# Designing a nanobody against translation initiation factor IF-1

The target is IF-1, a small protein that helps bacterial ribosomes begin translation.

Target sequence: MVKDEKSKTLFEVEGAVTALLPAAEFRVKLDNEHEIICHVSGKVRRSKIRIIIGDRVLVEMSIYDRNAKKGRIIRRLKGTSDRTISK

Starting nanobody: QVQLVESGGGLVQAGGTLKLSCAASGSISSFDLMAWYRQAPGKQRELVASISSLGRINYADSVKGRFTISKDNAENTLYLRMNSLKPEDTAVYYCKAYKLPRSGLTDYWGQGTQVTVSS

The two are predicted to dock like this:
């Protein structure tokens, strides 16, 4: 039986999207100033949520990623990124 | 370097309550994740609870509803309040702090505190 240890070592951090990258990836600067490359979760993708530069996002990461280079955007955060783009 | 020191362990009857503390020698607000792990004799060390810098909390299924993780940034202390203790909670409990720097992962472990739950 495969144990679900991966889900027990996940944690969530906040950051801001700093770049849109090819293949539906995003550069995210975390609040601790660490930068990572993220893809969106299946839930976010199915919700058809549009993520743009400046959006605040919740990123899921694993402590087993010792280089901290990959993350998964699991949610776009409300109220922290709702600047109107008028220009 | 940050040092982590656990305290609050001991012998307690089943159904009892303990509160563990983990004092850090530096600011805990800089850690991305803090966690409690435990290791019973002959078993692998397992995650009990974690709290992120944002206050996001995860628990092992075996402790949900009984244990509460919290932290106090002003006191640089992580806590674990353990209610309704069972003999299977008997283990050495370890504090862990995890920092996600640009130059790679840094983690810090305490030396552990023994919790023994008697039936």
């Amino acid at each position: 039986m495969v144990k679900d240890e991966k889900s027990k070592t996940l944690f969530e951090v906040e950051g801001a999207v700093t770049a849109l990258l090819p293949a539906a990836e995003f550069r995210v600067k975390l609040d601790n100033e660490h930068e990572i490359i993220c893809h969106v979760s299946g839930k976010v993708r199915r919700s058809k949520i549009r993520i743009i530069i400046g959006d605040r996002v919740l990123v899921e990461m694993s402590i087993y990623d010792r280089n901290a280079k990959k993350g998964r955007i699991i949610r776009r955060l409300k109220g922290t990124s709702d600047r109107t783009i008028s220009k | 370097q940050v040092q982590l020191v656990e305290s609050g362990g001991g012998l307690v009857q089943a159904g009892g309550t303990l509160k563990l503390s983990c004092a850090a020698s530096g600011s805990i607000s800089s850690f991305d994740l803090m966690a409690w792990y435990r290791q019973a004799p002959g078993k692998q060390r397992e995650l009990v609870a974690s709290i992120s810098s944002l206050g996001r909390i995860n628990y092992a299924d075996s402790v949900k509803g009984r244990f509460t993780i919290s932290k106090d940034n002003a006191e640089n202390t992580l806590y674990l309040r353990m209610n309704s203790l069972k003999p299977e909670d008997t283990a050495v409990y370890y504090c862990k702090a995890y920092k996600l720097p640009r130059s790679g992962l840094t983690d810090y472990w305490g030396q552990g505190t023994q919790v023994t739950v008697s039936s």

The site on the target spans strand residues such as F11, E12 and L58, a helix near the N-terminus, and loops around N32 and I63. Numbering is sequential along each chain, not an antibody scheme. All structures and changes in binding here are predictions, and none is a measurement.

Each candidate carries one substitution in the nanobody and is compared with the reference, the best design so far.

## 1. R56->T

Q: What does R56->T in CDR2 do to the starting design?

A: It is predicted to destabilize the complex. Arginine lies against target E12 and forms a salt bridge with it. The candidate has no reliable pose, but short, neutral threonine cannot supply that charge pairing, which probably explains the loss.

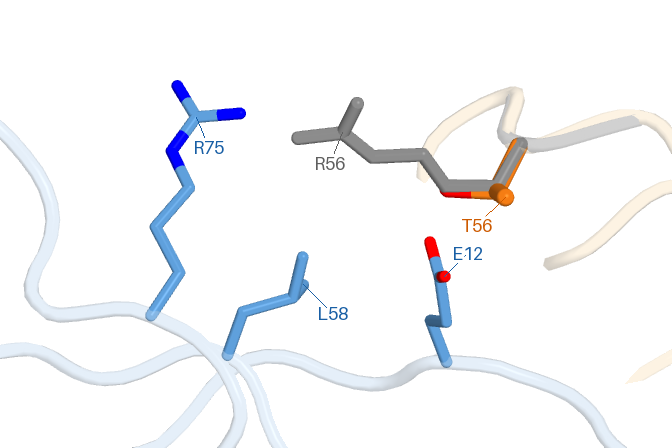
R56->T overlaid on the earlier pose near target E12, L58 and R75, with the old side chain gray, the new one orange and target residues blue. Only one of the repeated predictions is pictured each time, with dashes for its possible hydrogen bonds; the text follows the consensus of the predictions, so the two can differ.

## 2. R56->A

Q: How does R56->A fare at the same position?

A: Destabilization is again predicted, with no dependable pose. Alanine offers neither the reach nor the positive charge that arginine brings to target E12, so R56 stays.

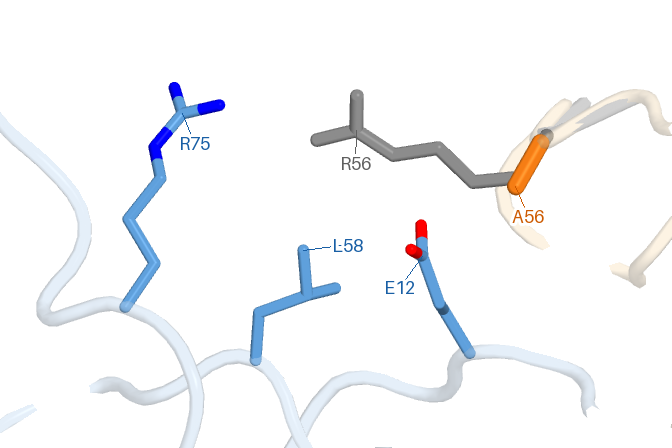
R56->A overlaid on the earlier pose near target E12, L58 and R75.

## 3. S103->T

Q: What follows from S103->T in CDR3?

A: Predicted stability is essentially unchanged. Serine has no lasting contact with the target, so an extra methyl group may matter little, although the candidate's pose is uncertain. The reference keeps serine.

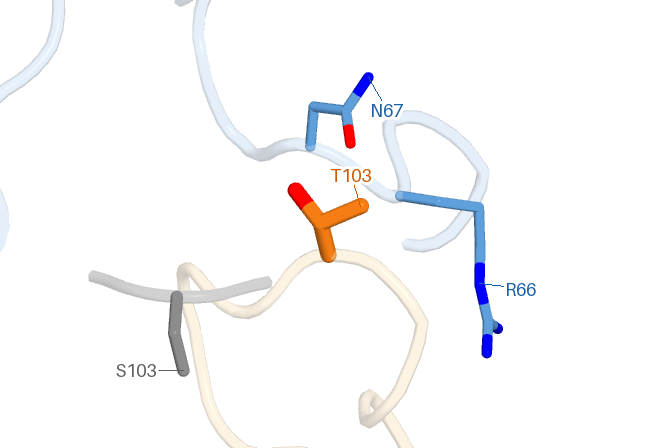
S103->T overlaid on the earlier pose near target R66 and N67.

## 4. G104->N

Q: What is the effect of G104->N in CDR3?

A: The substitution is predicted to destabilize the complex and is dropped. Glycine makes no consistent target contact and the candidate cannot be placed reliably, so contacts do not explain this. The loop may need glycine's small size or backbone freedom.

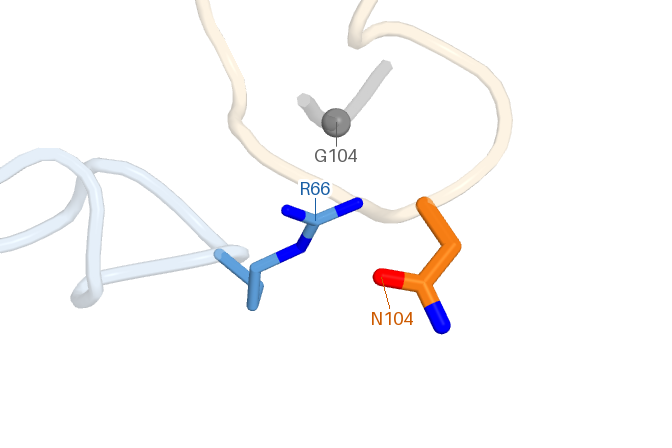
G104->N overlaid on the earlier pose near target R66.

## 5. D107->T

Q: How does the complex respond to D107->T in CDR3?

A: It is predicted to be about as stable as before. Neither side chain holds a steady contact with the target. Nanobody D32 newly meets target V13, and nanobody L100 meets target F11, without a net benefit. The starting design remains the reference.

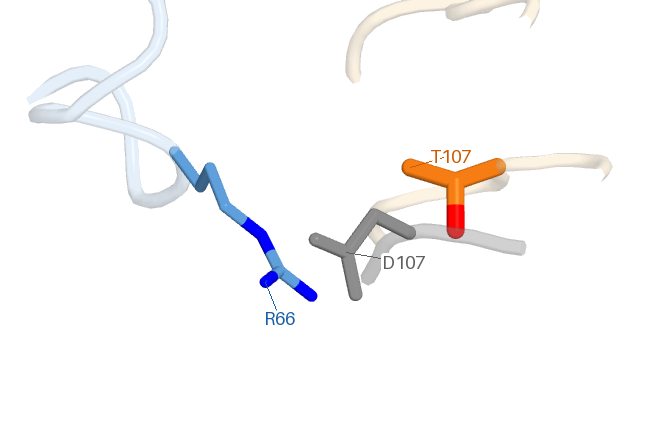
D107->T near target R66.

## 6. Y98->M

Q: What does Y98->M in CDR3 do?

A: The prediction is a destabilized complex, so tyrosine stays. Its ring rests against target F11 and I63. Methionine is also hydrophobic, but its flexible chain may fit this patch less well; the pose is too uncertain to tell.

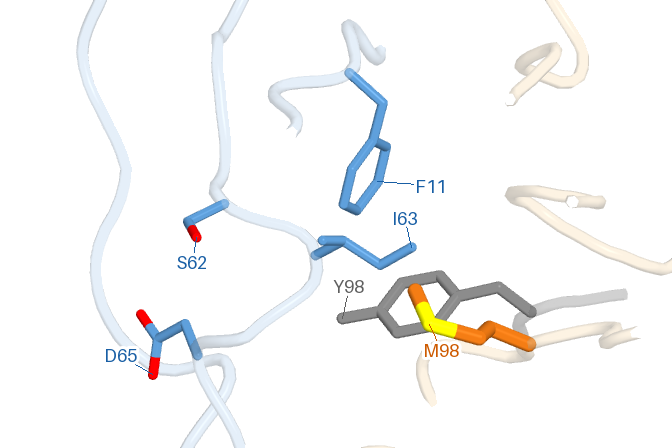
Y98->M near target F11, S62, I63 and D65.

## 7. R102->K

Q: What comes of R102->K in CDR3?

A: Lysine is predicted to stabilize the complex, and this candidate becomes the reference. Arginine only brushes target E33 and H34, while lysine brushes N32 and E33. Nanobody L33 also gains contact with target T9. With the charge preserved and the local contacts so light, the cause is unclear.

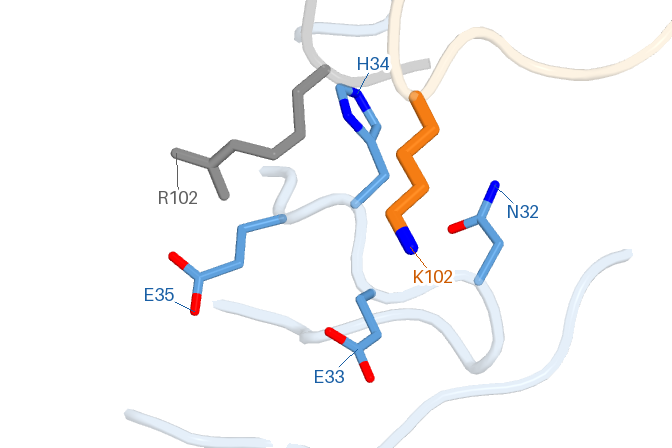
R102->K near target N32, E33, H34 and E35.

## 8. Y98->V

Q: With K102 in place, how does Y98->V fare?

A: It is predicted to stabilize the complex and is carried forward. Valine keeps tyrosine's contact with target I63 but gives up F11, which nanobody L105 now touches. In the framework, Y37 gains a hydrogen bond to target E5 and L47 settles against that residue, while nanobody R56 loses contact with target L10. A compact, branched side chain may let the surrounding interface seat better.

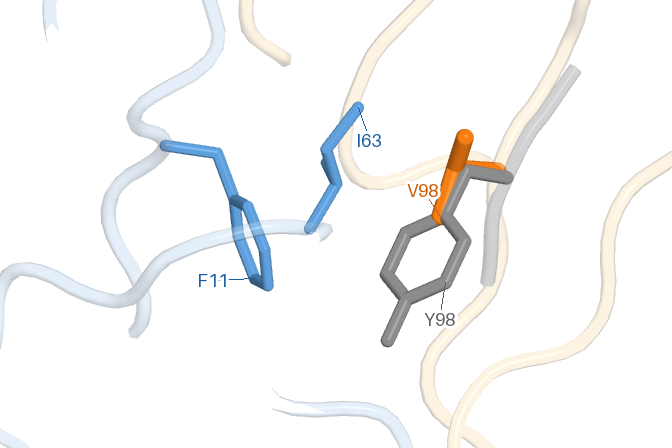
Y98->V near target F11 and I63.

## 9. L54->D

Q: What happens with L54->D in CDR2?

A: Strong destabilization is predicted, and leucine stays. It lies against target E12 and L58. No trustworthy pose emerges for aspartate, but it would remove hydrophobic surface and put a negative charge near E12, both likely to be costly.

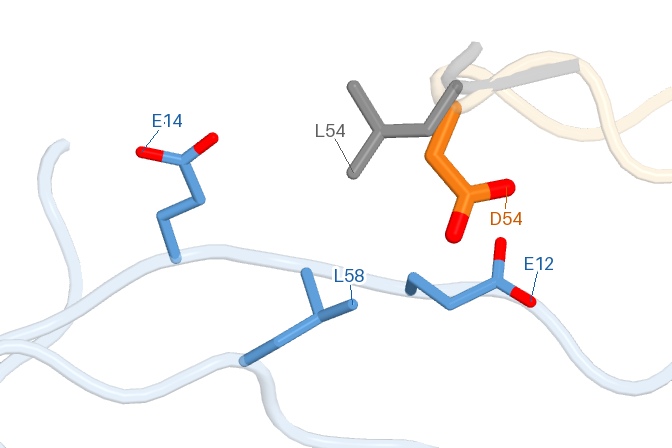
L54->D overlaid on the earlier pose near target E12, E14 and L58.

## 10. L105->Q

Q: What is the effect of L105->Q in CDR3?

A: Glutamine is predicted to destabilize the complex greatly and is not kept. Leucine nestles against target F11, I63 and R66, with backbone hydrogen bonding to R66. The candidate's pose is unresolved, but a polar amide is probably a poor partner for this largely hydrophobic patch.

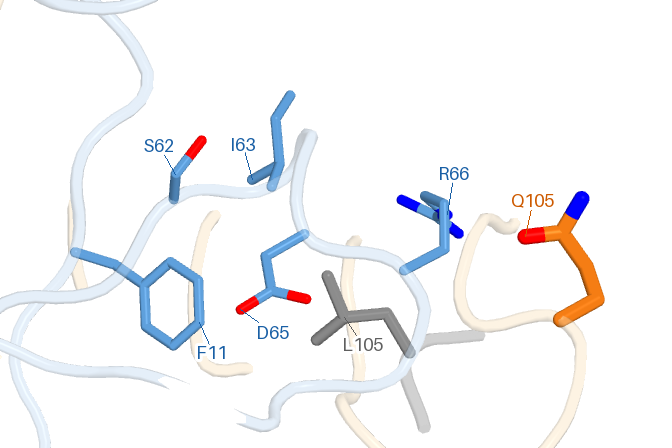
L105->Q overlaid on the earlier pose near target F11, S62, I63, D65 and R66.

## 11. R56->Q

Q: How does R56->Q in CDR2 compare with the reference?

A: It is predicted to destabilize the complex severely, so arginine remains. R56 by now forms salt bridges with target E12 and E60. Glutamine, which yields no reliable pose, is fairly long and polar but neutral. Together with threonine and alanine, it suggests that positive charge matters here.

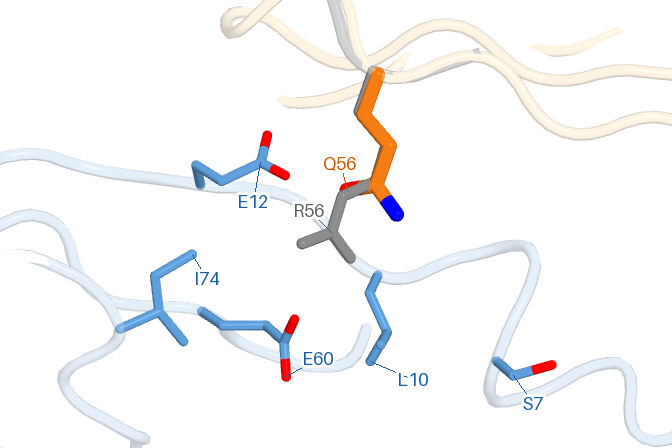
R56->Q overlaid on the earlier pose near target S7, L10, E12, E60 and I74.

## 12. G104->L

Q: What does G104->L in CDR3 do?

A: The complex is predicted to be much less stable, and glycine is retained. In this reference it grazes target H34, R66, N67 and A68. The candidate's placement is uncertain, but leucine, like asparagine, may crowd the loop or restrict its shape.

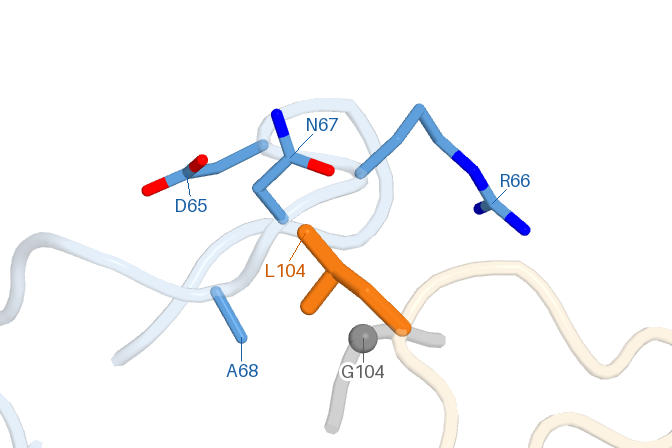
G104->L overlaid on the earlier pose near target D65, R66, N67 and A68.

## 13. P101->G

Q: What follows from P101->G in CDR3?

A: Stabilization is predicted, making this the new reference. Proline's backbone hydrogen-bonds to target N32, whereas glycine only skims N32 and H34. These contacts do not account for the gain; a more flexible loop may fit the target with less strain.

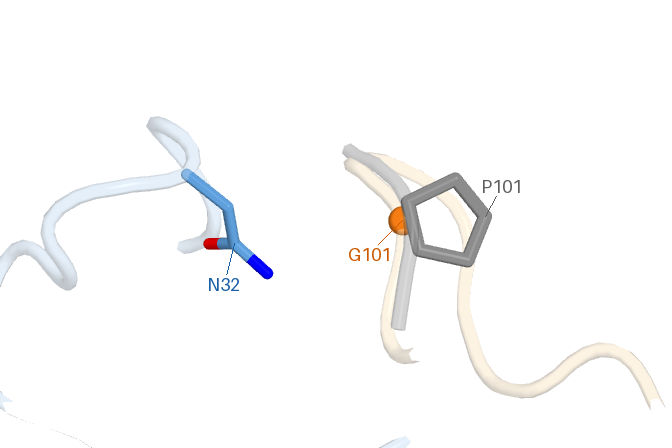
P101->G near target N32.

## 14. V98->Y

Q: How does the reversal V98->Y fare alongside G101?

A: Restoring tyrosine is predicted to destabilize the complex, so valine stays. Either residue touches target I63, and the larger ring adds no further partner. This supports the inference that a compact side chain suits the position.

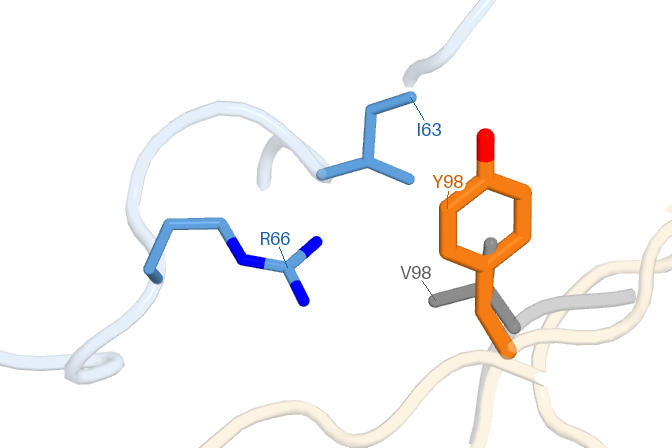
V98->Y near target I63 and R66.

## 15. S52->Y

Q: What is the effect of S52->Y in CDR2?

A: A large destabilization is predicted, and the candidate is set aside. Serine sits against target F11 and hydrogen-bonds to E12. Tyrosine gives no convincing pose; its ring is probably too bulky to place a hydroxyl where serine does.

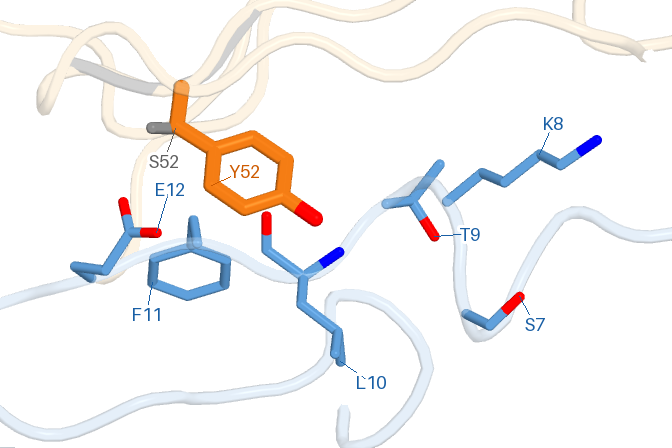
S52->Y overlaid on the earlier pose near target S7, K8, T9, L10, F11 and E12.

## 16. L54->V

Q: What comes of L54->V in CDR2?

A: Predicted stability hardly moves, and the reference keeps leucine. Valine still meets target E12 but no longer reaches L58. A smaller hydrophobic residue seems tolerable, suggesting that leucine's contact with L58 adds little.

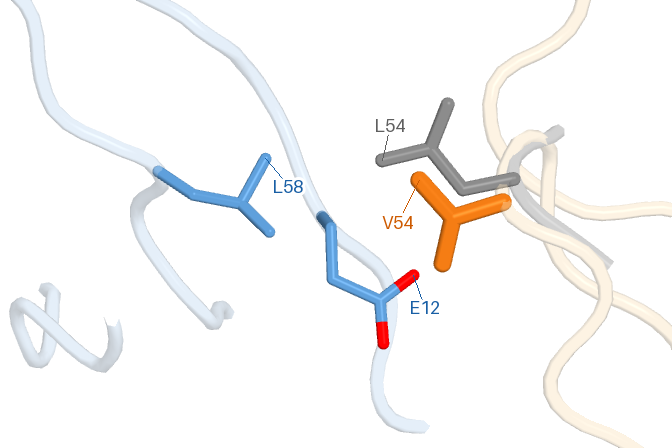
L54->V near target E12 and L58.

## 17. L54->W

Q: How does L54->W fare at the same position?

A: Tryptophan is predicted to stabilize the complex and joins the reference. It preserves leucine's contacts with target E12 and L58 and extends to L77, while nanobody L100 gains contact with target V13. The broad ring probably covers hydrophobic surface that leucine and valine leave exposed.

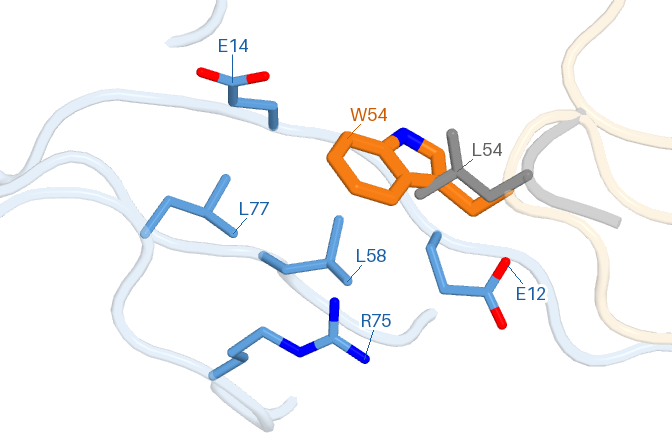
L54->W near target E12, E14, L58, R75 and L77.

## 18. W54->R

Q: What does W54->R then do?

A: It is predicted to destabilize the complex, leaving tryptophan in place. Arginine still touches target E12 and L58 and adds a salt bridge to E14, but it loses L77 and approaches the like charge of target R75. Nanobody L100 also trades target V13 and L30 for F11. Repulsion and lost hydrophobic contact appear to outweigh the new bridge.

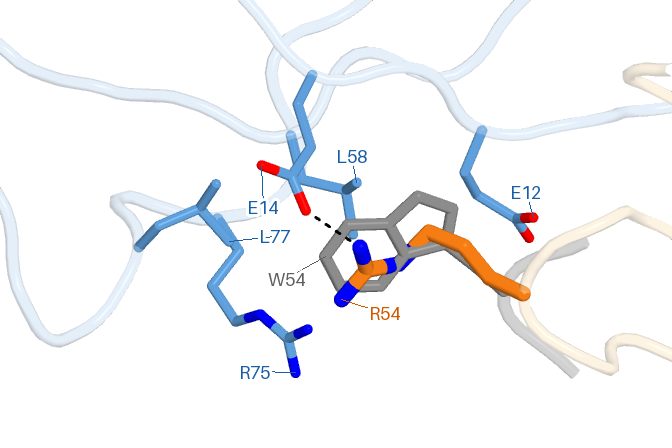
W54->R near target E12, E14, L58, R75 and L77.

## 19. S52->G

Q: What happens with S52->G in CDR2?

A: A less stable complex is predicted, so serine stays. Glycine loses the contact with target F11 and the hydrogen bond to E12. Nanobody L33 and L47 both leave target T9, and L47 moves from target E5 to D4. Nanobody D32 and W54 gain target V13 and E14 respectively, apparently without compensating. Serine may help hold CDR2 in position.

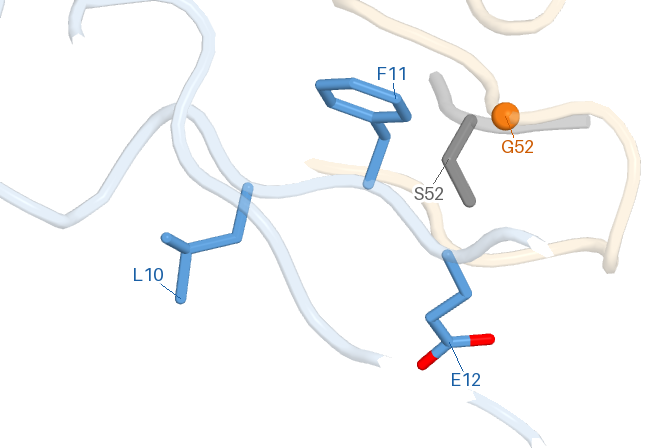
S52->G near target L10, F11 and E12.

## The best design

The best design is candidate 17, which combines R102->K, Y98->V, P101->G and L54->W. It is predicted to form a far more stable complex than the starting nanobody, and its interface is modelled with confidence.

Final nanobody: QVQLVESGGGLVQAGGTLKLSCAASGSISSFDLMAWYRQAPGKQRELVASISSWGRINYADSVKGRFTISKDNAENTLYLRMNSLKPEDTAVYYCKAVKLGKSGLTDYWGQGTQVTVSS

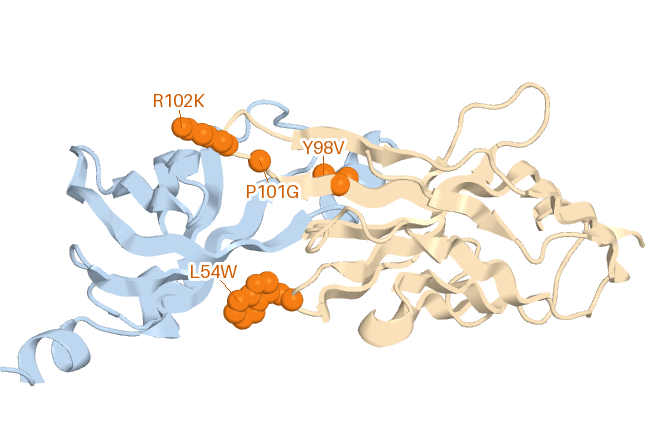
The final complex, with the target pale blue, the nanobody pale orange and side chains that differ from the start as orange spheres.

## What this target wants from a binder

In CDR2, the predictions favor arginine at 56 to pair with target E12 and E60, small polar serine at 52 to hydrogen-bond to E12, and a broad hydrophobic ring at 54 to reach target L58 and L77.

In CDR3, they favor leucine at 105 against target F11, I63 and R66, and compact valine at 98 beside I63. Glycine at 101 and 104 and lysine at 102 are preferred for less certain reasons. Nanobody L100 also lies against target V13, L30, H34, M61 and A68, and nanobody L33 and L47 meet the target's N-terminal stretch, though none was substituted.

The predictions argue against neutral replacements for R56, a charge of either sign in place of W54, a polar amide at 105, tyrosine or methionine at 98, added bulk at 52 or 104, and removing the side chain at 52.